# Substitutions in a nanobody directed at phosphoribosyl-AMP cyclohydrolase

The surface covered by this nanobody lay on a bacterial phosphoribosyl-AMP cyclohydrolase, an enzyme of histidine biosynthesis. It comprised an acidic stretch near the amino terminus, interspersed with aromatic residues, and the end of a helix further along the chain. All structures, and all judgements of whether binding rose, fell or held, were computed rather than measured.

Target sequence: MSDNPQEYELDWDVEKRLKLNDAGLVPAIVQADGTNEVLMMAWMDTHALAYTLATRRGTYFSRSRNEYWIKGLTSGNVQEVTGLALDCDGDTVLLTVKQTGGACHTGAHTCFDNDVLL

Starting nanobody sequence: EVQLVESGGGVVQPGRSLRLSCAASGFPVESRSMHWVRQAPGKGLEWIGNIRTQGKTDYNPSLKSLVTISRDDSTNTLYLQMNSLRAEDTAIYYCARGAGGRSGPSGGFYFDYWGKGTLVTVSS

Modelled complex:
């Protein structure tokens, strides 16, 4: 098993159902296994998606750093993926995860905890 | 360099079971769909089944009850378990790597690397 998502490719029957944006990315909604609480949103390319399917590691593409991000690889705040689905038109991915520690890079439980407007 | 090497073939009696191995090198075996295909003497290629990156398996309906495909990611090895072997299962058995990405044709199987095969002879 590699730590390089770029070595992993999607099956064609999955990739053909994706509607990637102009940057080659699809948004991913990440929810907690059991509660369905929304933990975070991130972006995936086809390699991040293939790696996540193969390894069960929540893995995303950072637009600001232009690099892959394997959740918790260094911090220990890992995401074990227990479910993964495309939405009906293939332009959004839903991940179901068992989250160790906080889901947000800030350390918060979810990425939506600290700036509540309503 | 991508290589696939099948092993475990040989002569077996009807009704027995056999497990074939496919040692993969040059890529993580879980990074692509992996397939088993066989060719009986004088016949065309017959797809047996696959295992996808996420671990889901699909089988040729005519063989579904007789075969099991598995994968060991830590040893980079693909397996084919065959049960209740019959004379008609005599064939060269190949493992093949799915092409992945946009290189695969719609609705069909497309393989970019094949092993050289291992011969299974079912004979009394």
């Amino acid at each position: 098993m590699s730590d390089n998502p770029q070595e992993y490719e999607l099956d064609w029957d999955v990739e053909k159902r994706l509607k990637l944006n102009d940057a080659g990315l699809v948004p991913a909604i990440v929810q907690a296994d059991g509660t369905n609480e929304v933990l975070m949103m991130a972006w995936m390319d086809t390699h991040a998606l293939a790696y996540t399917l193969a390894t069960r590691r929540g893995t995303y593409f950072s637009r600001s750093r232009n690099e892959y991000w394997i959740k918790g690889l260094t911090s220990g705040n890992v995401q074990e993926v227990t479910g993964l689905a495309l939405d009906c038109d293939g332009d959004t991915v839903l991940l179901t995860v068992k989250q160790t520690g906080g889901a947000c890079h800030t350390g918060a439980h979810t990425c939506f905890d600290n700036d509540v407007l309503l | 360099e991508v290589q696939l090497v099948e092993s475990g073939g040989g002569v077996v009696q009807p009704g027995r079971s056999l497990r074939l191995s496919c040692a993969a090198s040059g890529f993580p075996v879980e990074s692509r769909s992996m397939h088993w295909v066989r060719q009986a003497p004088g016949k065309g290629l017959e797809w047996i089944g696959n295992i996808r990156t996420q671990g889901k398996t699909d089988y040729n309906p005519s063989l579904k009850s007789l075969v099991t495909i598995s994968r060991d990611d830590s040893t980079n090895t693909l397996y084919l378990q065959m049960n209740s072997l019959r004379a008609e299962d005599t064939a060269i058995y190949y493992c093949a790597r799915g092409a992945g990405g946009r290189s695969g044709p719609s609705g069909g199987f497309y393989f970019d690397y094949w092993g050289k095969g291992t011969l299974v002879t079912v004979s009394s």

Residues were numbered sequentially along each chain, without an antibody numbering scheme. In the starting model, the binder's CDR1 ran along target E7, Y8 and E9. In CDR2, R52 formed salt bridges with target D11 and D13, while Q54 met target L53 and R56. CDR3 reached target L10 and W12. Each step modified the best design so far.

## Step 1: E30→N/S31→A

The first substitutions examined were E30→N/S31→A, and predicted binding improved. In CDR1, E30 had hydrogen-bonded to target Y8 and rested against Y8 and A54, whereas N30 only grazed them. A31 kept the serine's contact with target Y8 and its backbone pairing with E9. Elsewhere, binder R32 and T53 gained hydrogen bonds to target E7 and D11, respectively, although binder R52 lost its salt bridge to D11. Removing a negative charge beside an acidic surface may have helped, but neither substitution was tested alone. Both were carried forward.

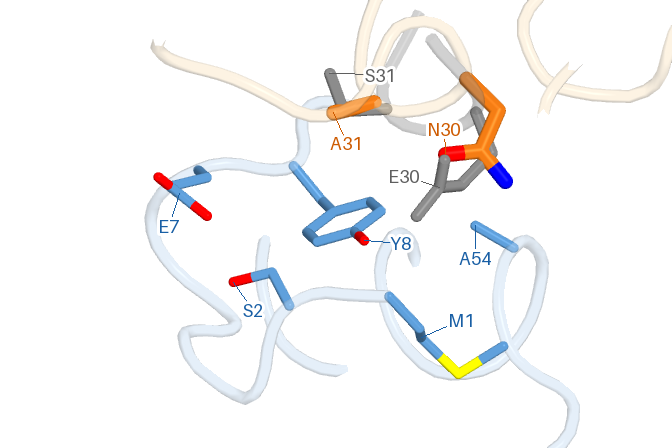
E30→N/S31→A is shown near target E7, Y8 and A54, with old side chains in gray, new ones in orange and target residues in blue. Dashes in these pictures mark polar contacts in a single prediction; the description keeps to bonds found in a majority of the models.

## Step 2: P28→Y/T53→D/R102→Y

With P28→Y/T53→D/R102→Y, predicted binding weakened sharply. Binder P28 had lain against target S2 and Y8, T53 had hydrogen-bonded to target D11, and R102 had formed a salt bridge with target E15. The variant could not be placed reliably, so its contacts were unknown. Adding a carboxylate beside D11 while removing a positive charge plausibly suited this acidic region poorly.

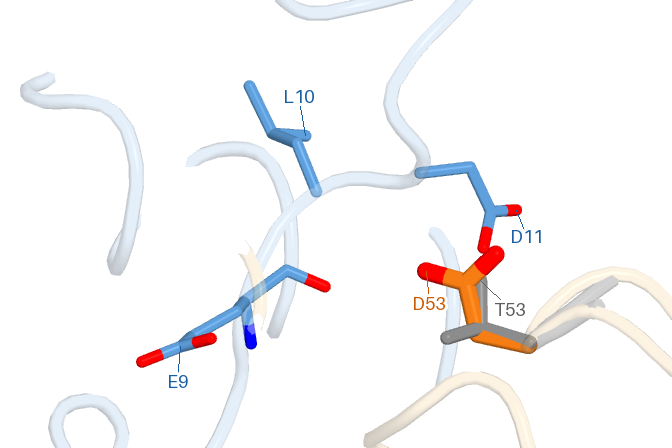
T53→D is overlaid on the earlier design's pose, beside target E9, L10 and D11.

## Step 3: G100→L/S103→G

Introducing G100→L/S103→G into CDR3 greatly lowered modelled binding. L100 leaned against target E9, replacing the glycine's backbone hydrogen bond, and G103 retained little of the serine's contact with target W12. Binder R32 lost its hold on E9, and new contacts, including a salt bridge from binder K56 to target D13, evidently did not compensate. The leucine may have crowded the space around E9.

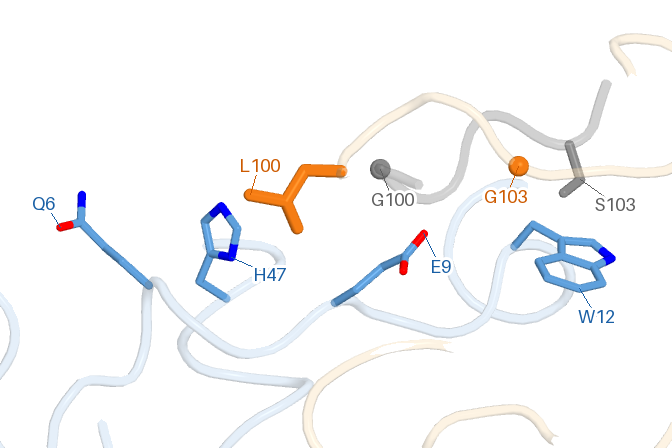
G100→L/S103→G is shown with target Q6, E9, W12 and H47.

## Step 4: A31→V/R52→Y/Q54→E

For A31→V/R52→Y/Q54→E, the computed consequence was much poorer binding. Previously, binder A31 had adjoined target Y8, R52 had paired with target D13, and Q54 had hydrogen-bonded to the backbone of target L53. No dependable complex emerged. The substitutions made CDR2 more negative and added bulk beside Y8, either of which could have been costly.

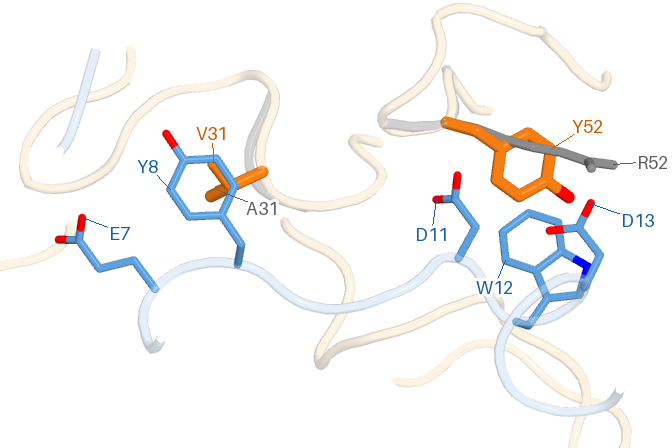
A31→V/R52→Y is overlaid on the earlier design's pose, near target Y8, D11, W12 and D13.

## Step 5: A31→I/G101→Q

With A31→I/G101→Q, expected binding fell steeply. Binder A31 had paired its backbone with target E9, and G101 had lightly brushed target E9, L10 and E15. The variant's position on the target was uncertain. Both substitutions enlarged very small residues, suggesting that at least one loop could no longer approach closely.

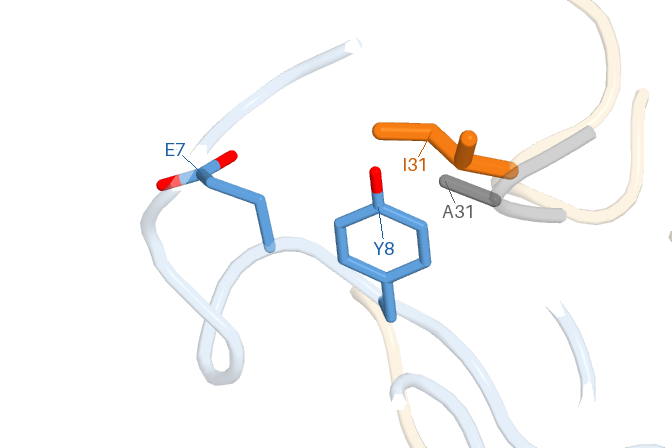
A31→I is shown beside target E7 and Y8.

## Step 6: R32→K/T53→Y/A99→N

Introducing R32→K/T53→Y/A99→N severely reduced predicted binding. Binder R32 had engaged both the backbone of target E7 and the carboxylate of E9, T53 had bonded to target D11, and A99 had scarcely reached E9. No trustworthy arrangement was found for the variant. Lysine preserves charge but lacks arginine's broad hydrogen-bonding group, and tyrosine may have been too large at binder position 53.

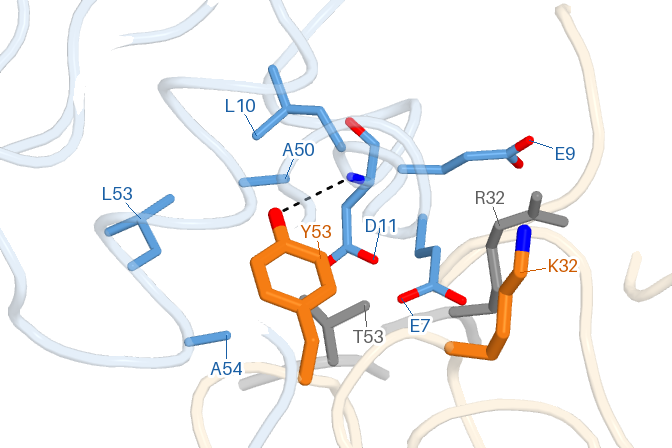
R32→K/T53→Y is shown among target E7, E9, D11, A50 and A54.

## Step 7: N30→K/A31→V

The pair N30→K/A31→V was assessed next, and modelled binding was far worse. Binder N30 had made only marginal contact with target Y8 and A54, while A31 had sat directly against Y8. The new contacts could not be established. Valine had also appeared in step 4, which cast suspicion on a branched side chain at position 31 without excluding an effect of the lysine.

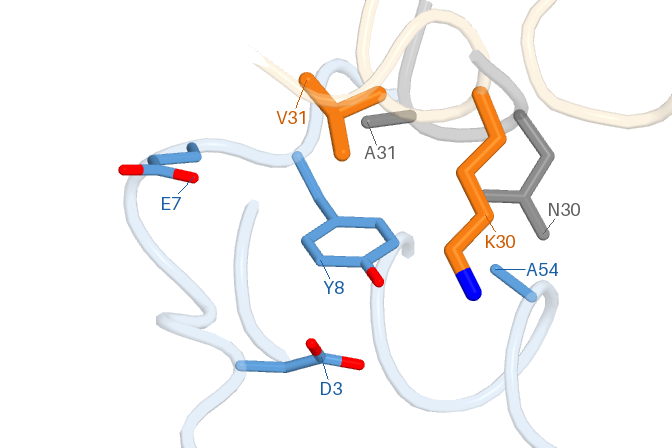
N30→K/A31→V is shown with target D3, E7, Y8 and A54.

## Step 8: N30→V/R32→N

With N30→V/R32→N, computed binding dropped markedly, and the nanobody had no well-defined placement. Valine removed a polar group near target Y8 and A54. Asparagine, shorter than arginine and uncharged, could not reproduce the salt bridge from binder R32 to target E9, so lost reach and charge offered a possible explanation.

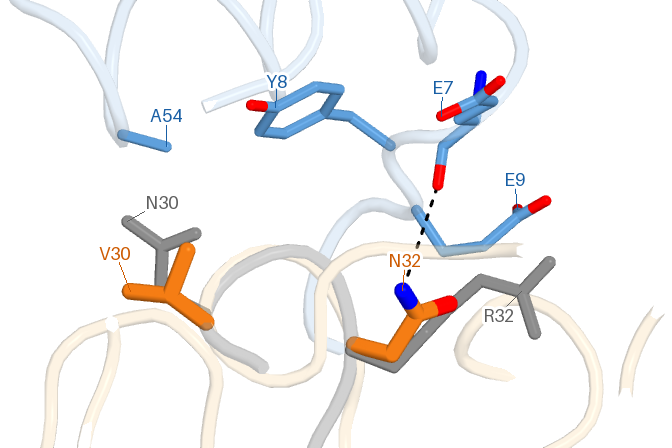
N30→V/R32→N is shown near target E7, Y8, E9 and A54.

## Step 9: F27→L/D58→N/G100→A

Introducing F27→L/D58→N/G100→A was predicted to lower binding greatly. Binder position 27 remained at the fringe of target E7, and position 58 had no stable contact before or after. A100 lost the glycine's backbone hydrogen bond to target E9. The nanobody shifted, bringing its N30 against target Y8 and A54 but breaking the polar links from its R32 to E7 and E9. As in step 3, replacing G100 may have disturbed the neighbouring CDR1.

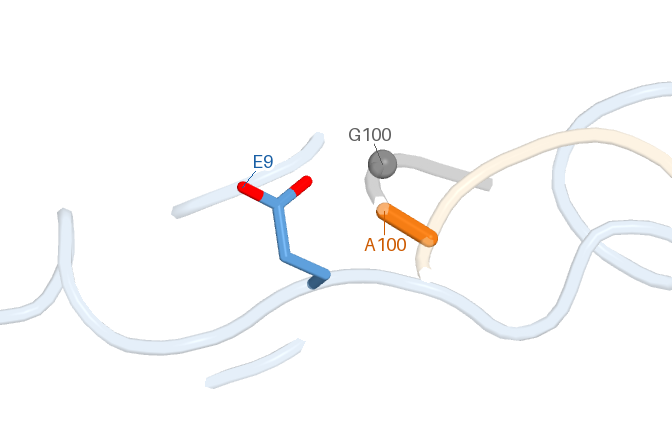
G100→A is shown beside target E9.

## Step 10: N30→G/S33→V

In the case of N30→G/S33→V, expected binding deteriorated severely. The original residues had made only slight contacts, N30 with target Y8 and A54 and S33 with target D11, and the variant yielded no reliable complex. Such slight contacts did not explain so large a loss.

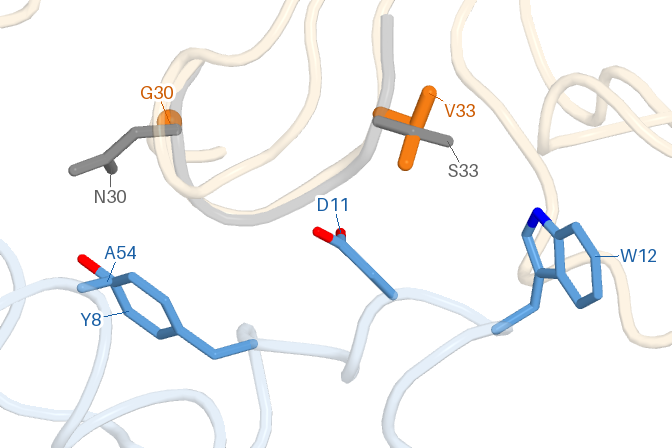
N30→G/S33→V is shown with target Y8, D11, W12 and A54.

## Step 11: T53→L/Q54→S/D58→N

With T53→L/Q54→S/D58→N, predicted binding became much weaker. In CDR2, T53 had hydrogen-bonded to target D11 and Q54 to the backbone of target L53, while D58 had lacked a steady partner. The variant's binding mode remained unresolved. Leucine has no hydroxyl to offer D11 and serine has less reach than glutamine, but this step could not separate their effects.

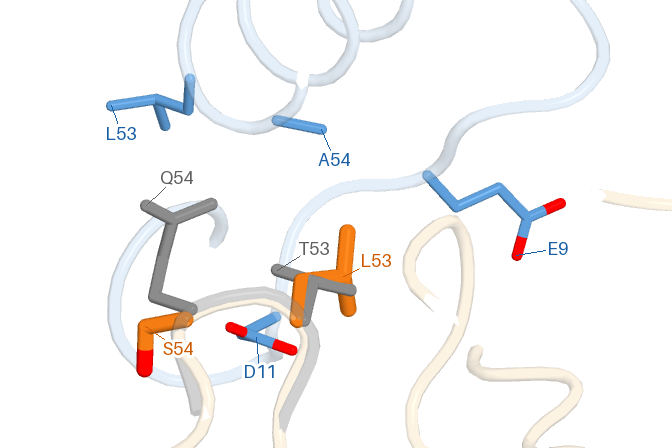
T53→L/Q54→S is overlaid on the earlier design's pose, near target E9, D11, L53 and A54.

## Step 12: A31→N/N50→L

Introducing A31→N/N50→L lowered computed binding, though less drastically. N31 preserved the contact with target Y8 and the backbone pairing with E9, and added a hydrogen bond to the backbone of E7. Binder position 50 made no steady contact in either form. Binder R32 lost its salt bridge to E9, and around target D11, binder S33 and R52 gained polar contacts as T53 lost its backbone bond. These mixed exchanges gave no clear cause for the decline.

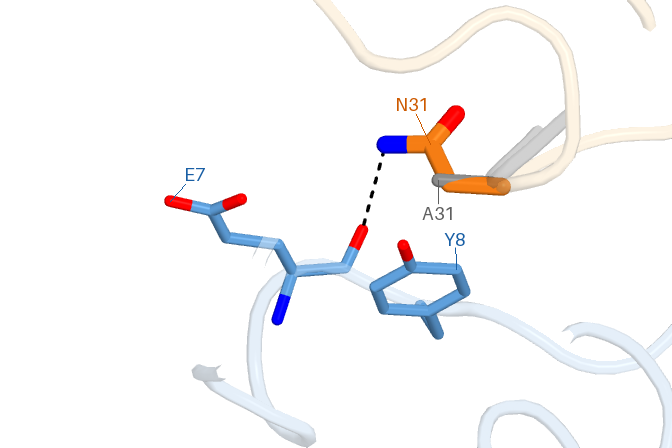
A31→N is shown beside target E7 and Y8.

## Step 13: F27→L/A31→L/G101→A

The modelled consequence of F27→L/A31→L/G101→A was a large loss of binding. Of these binder residues, only A31 had made close contact, with target Y8 and E9. Although the variant could not be positioned with confidence, the result echoed step 5 and suggested limited room at position 31, position 101 or both.

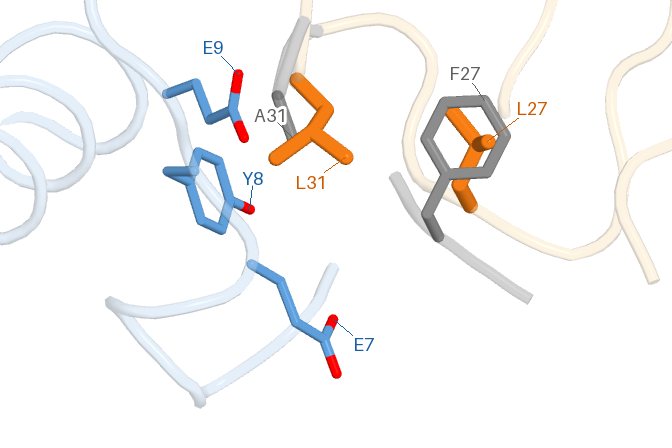
F27→L/A31→L is shown with target E7, Y8 and E9.

## Step 14: R52→K/Q54→Y

With R52→K/Q54→Y, predicted binding improved. K52 lay against target D11 and D13 without the arginine's salt bridge. Whereas Q54 had engaged only target L53, Y54 spread across target D11, D13, V14 and L53, hydrogen-bonding to D13 and, through its backbone, to R56. Binder N30 gained hydrogen bonds to target Y8 and A54, while binder R32 and G100 lost their polar links to target E9, which were therefore apparently dispensable. The ring's broader coverage may have contributed, and both substitutions entered the best design so far.

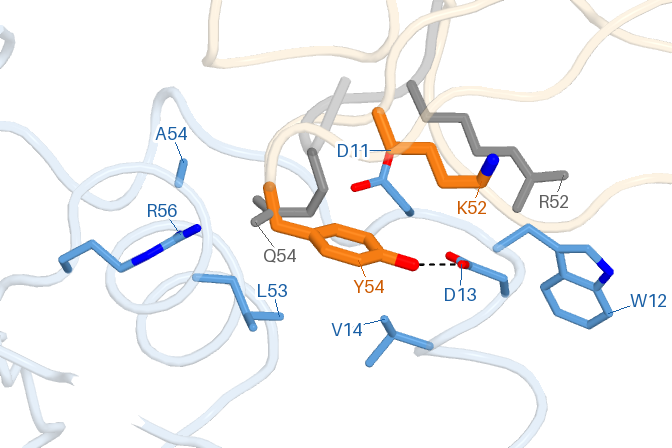
R52→K/Q54→Y is shown among target D11, D13, V14, L53 and R56.

## Step 15: Y54→S/S103→V

Introducing Y54→S/S103→V sharply lowered expected binding. S54 kept the contacts with target L53 and R56 but surrendered those with D11, D13 and V14. V103 reached target W12, where the serine had made no lasting contact, and binder K52 gained a salt bridge to D13, but binder N30 lost its bond to target A54. As in step 11, serine may have been too small for position 54.

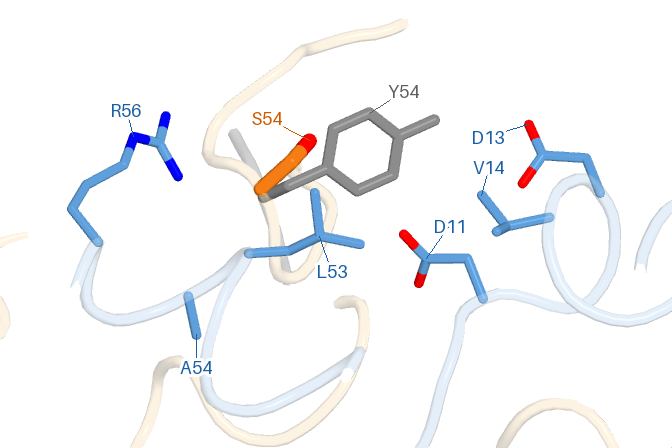
Y54→S is shown with target D11, D13, V14, L53 and R56.

## Step 16: T53→L/Y54→Q/G104→A

When T53→L/Y54→Q/G104→A was evaluated, modelled binding improved. Binder position 53 exchanged its hydrogen bonds with target D11 for nonpolar contact with target A50 and A54, whose methyl groups offered a suitable surface for leucine. Binder S33 now bonded to D11. Q54 retained the contacts with target L53 and R56 but not the tyrosine's wider coverage, and binder K52 withdrew from D11 and D13. In CDR3, A104 came just within reach of target W12, while G101 and P105 gained backbone hydrogen bonds to target L10 and W12, respectively.

All three substitutions were kept. Because T53→L had also belonged to the poorly ranked variant of step 11, its value probably depended on the residues around it.

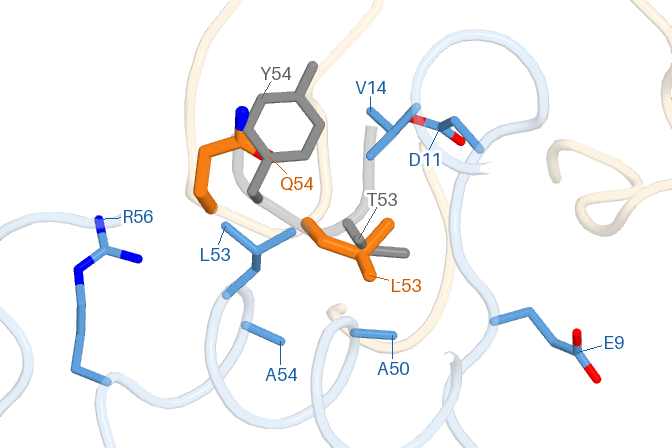
T53→L/Y54→Q is shown near target D11, A50, L53, A54 and R56.

## Step 17: N30→G/R32→Q/L53→Y

With N30→G/R32→Q/L53→Y, computed binding weakened greatly. Binder N30 had hydrogen-bonded to target Y8 and A54, R32 had rested on target E9, and L53 had fitted against target A50 and A54. No credible placement was obtained. Lost hydrogen bonds, lost positive charge and an oversized ring against the helix were all possible causes.

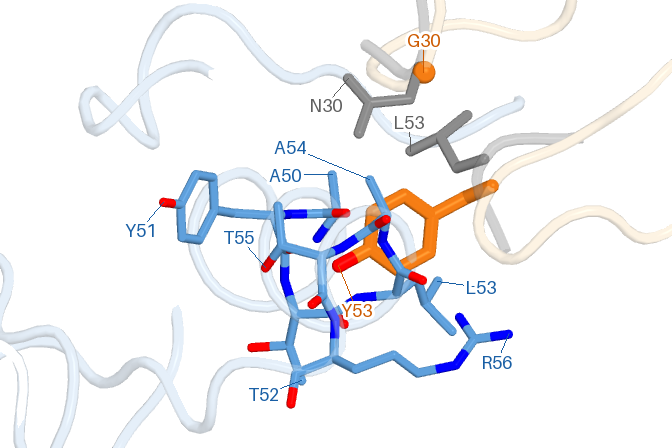
N30→G/L53→Y is overlaid on the earlier design's pose, beside target A50, L53, A54 and R56.

## The resulting design and the preferences of the target

The best design overall came from step 16 and carried E30→N/S31→A/R52→K/T53→L/G104→A, position 54 having returned to glutamine. Its predicted binding was far better than that of the start, although its interface was modelled with only moderate confidence.

Final nanobody sequence: EVQLVESGGGVVQPGRSLRLSCAASGFPVNARSMHWVRQAPGKGLEWIGNIKLQGKTDYNPSLKSLVTISRDDSTNTLYLQMNSLRAEDTAIYYCARGAGGRSAPSGGFYFDYWGKGTLVTVSS

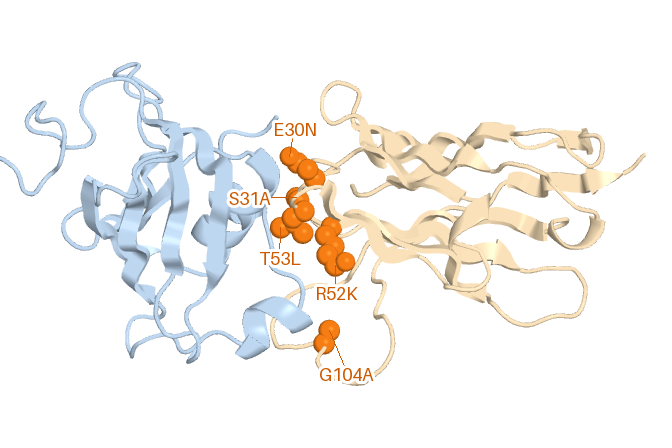
The final complex is shown with the target in pale blue, the binder in pale orange and side chains differing from the start as orange spheres.

Because every step combined substitutions, preferences at single positions remained inferences. In CDR1, the predictions favored a neutral hydrogen-bonding asparagine at position 30 against target Y8 and A54, a small alanine at 31 where the backbone paired with target E9, arginine at 32 alongside E9, and serine at 33 facing target D11. In CDR2, they favored a basic residue at 52, leucine at 53 against the target helix when suitably accompanied, and glutamine or tyrosine at 54 against target L53. In CDR3, they favored glycines at 100 and 101 near target E9 and L10, arginine at 102 against target W12 and E15, and a backbone bond from P105 to W12.

The predictions disfavored combinations that enlarged binder positions 31, 100 or 101, replaced R32, or put tyrosine at 53 or serine at 54. They likewise disfavored those that added carboxylates and removed positive charge opposite this acidic surface.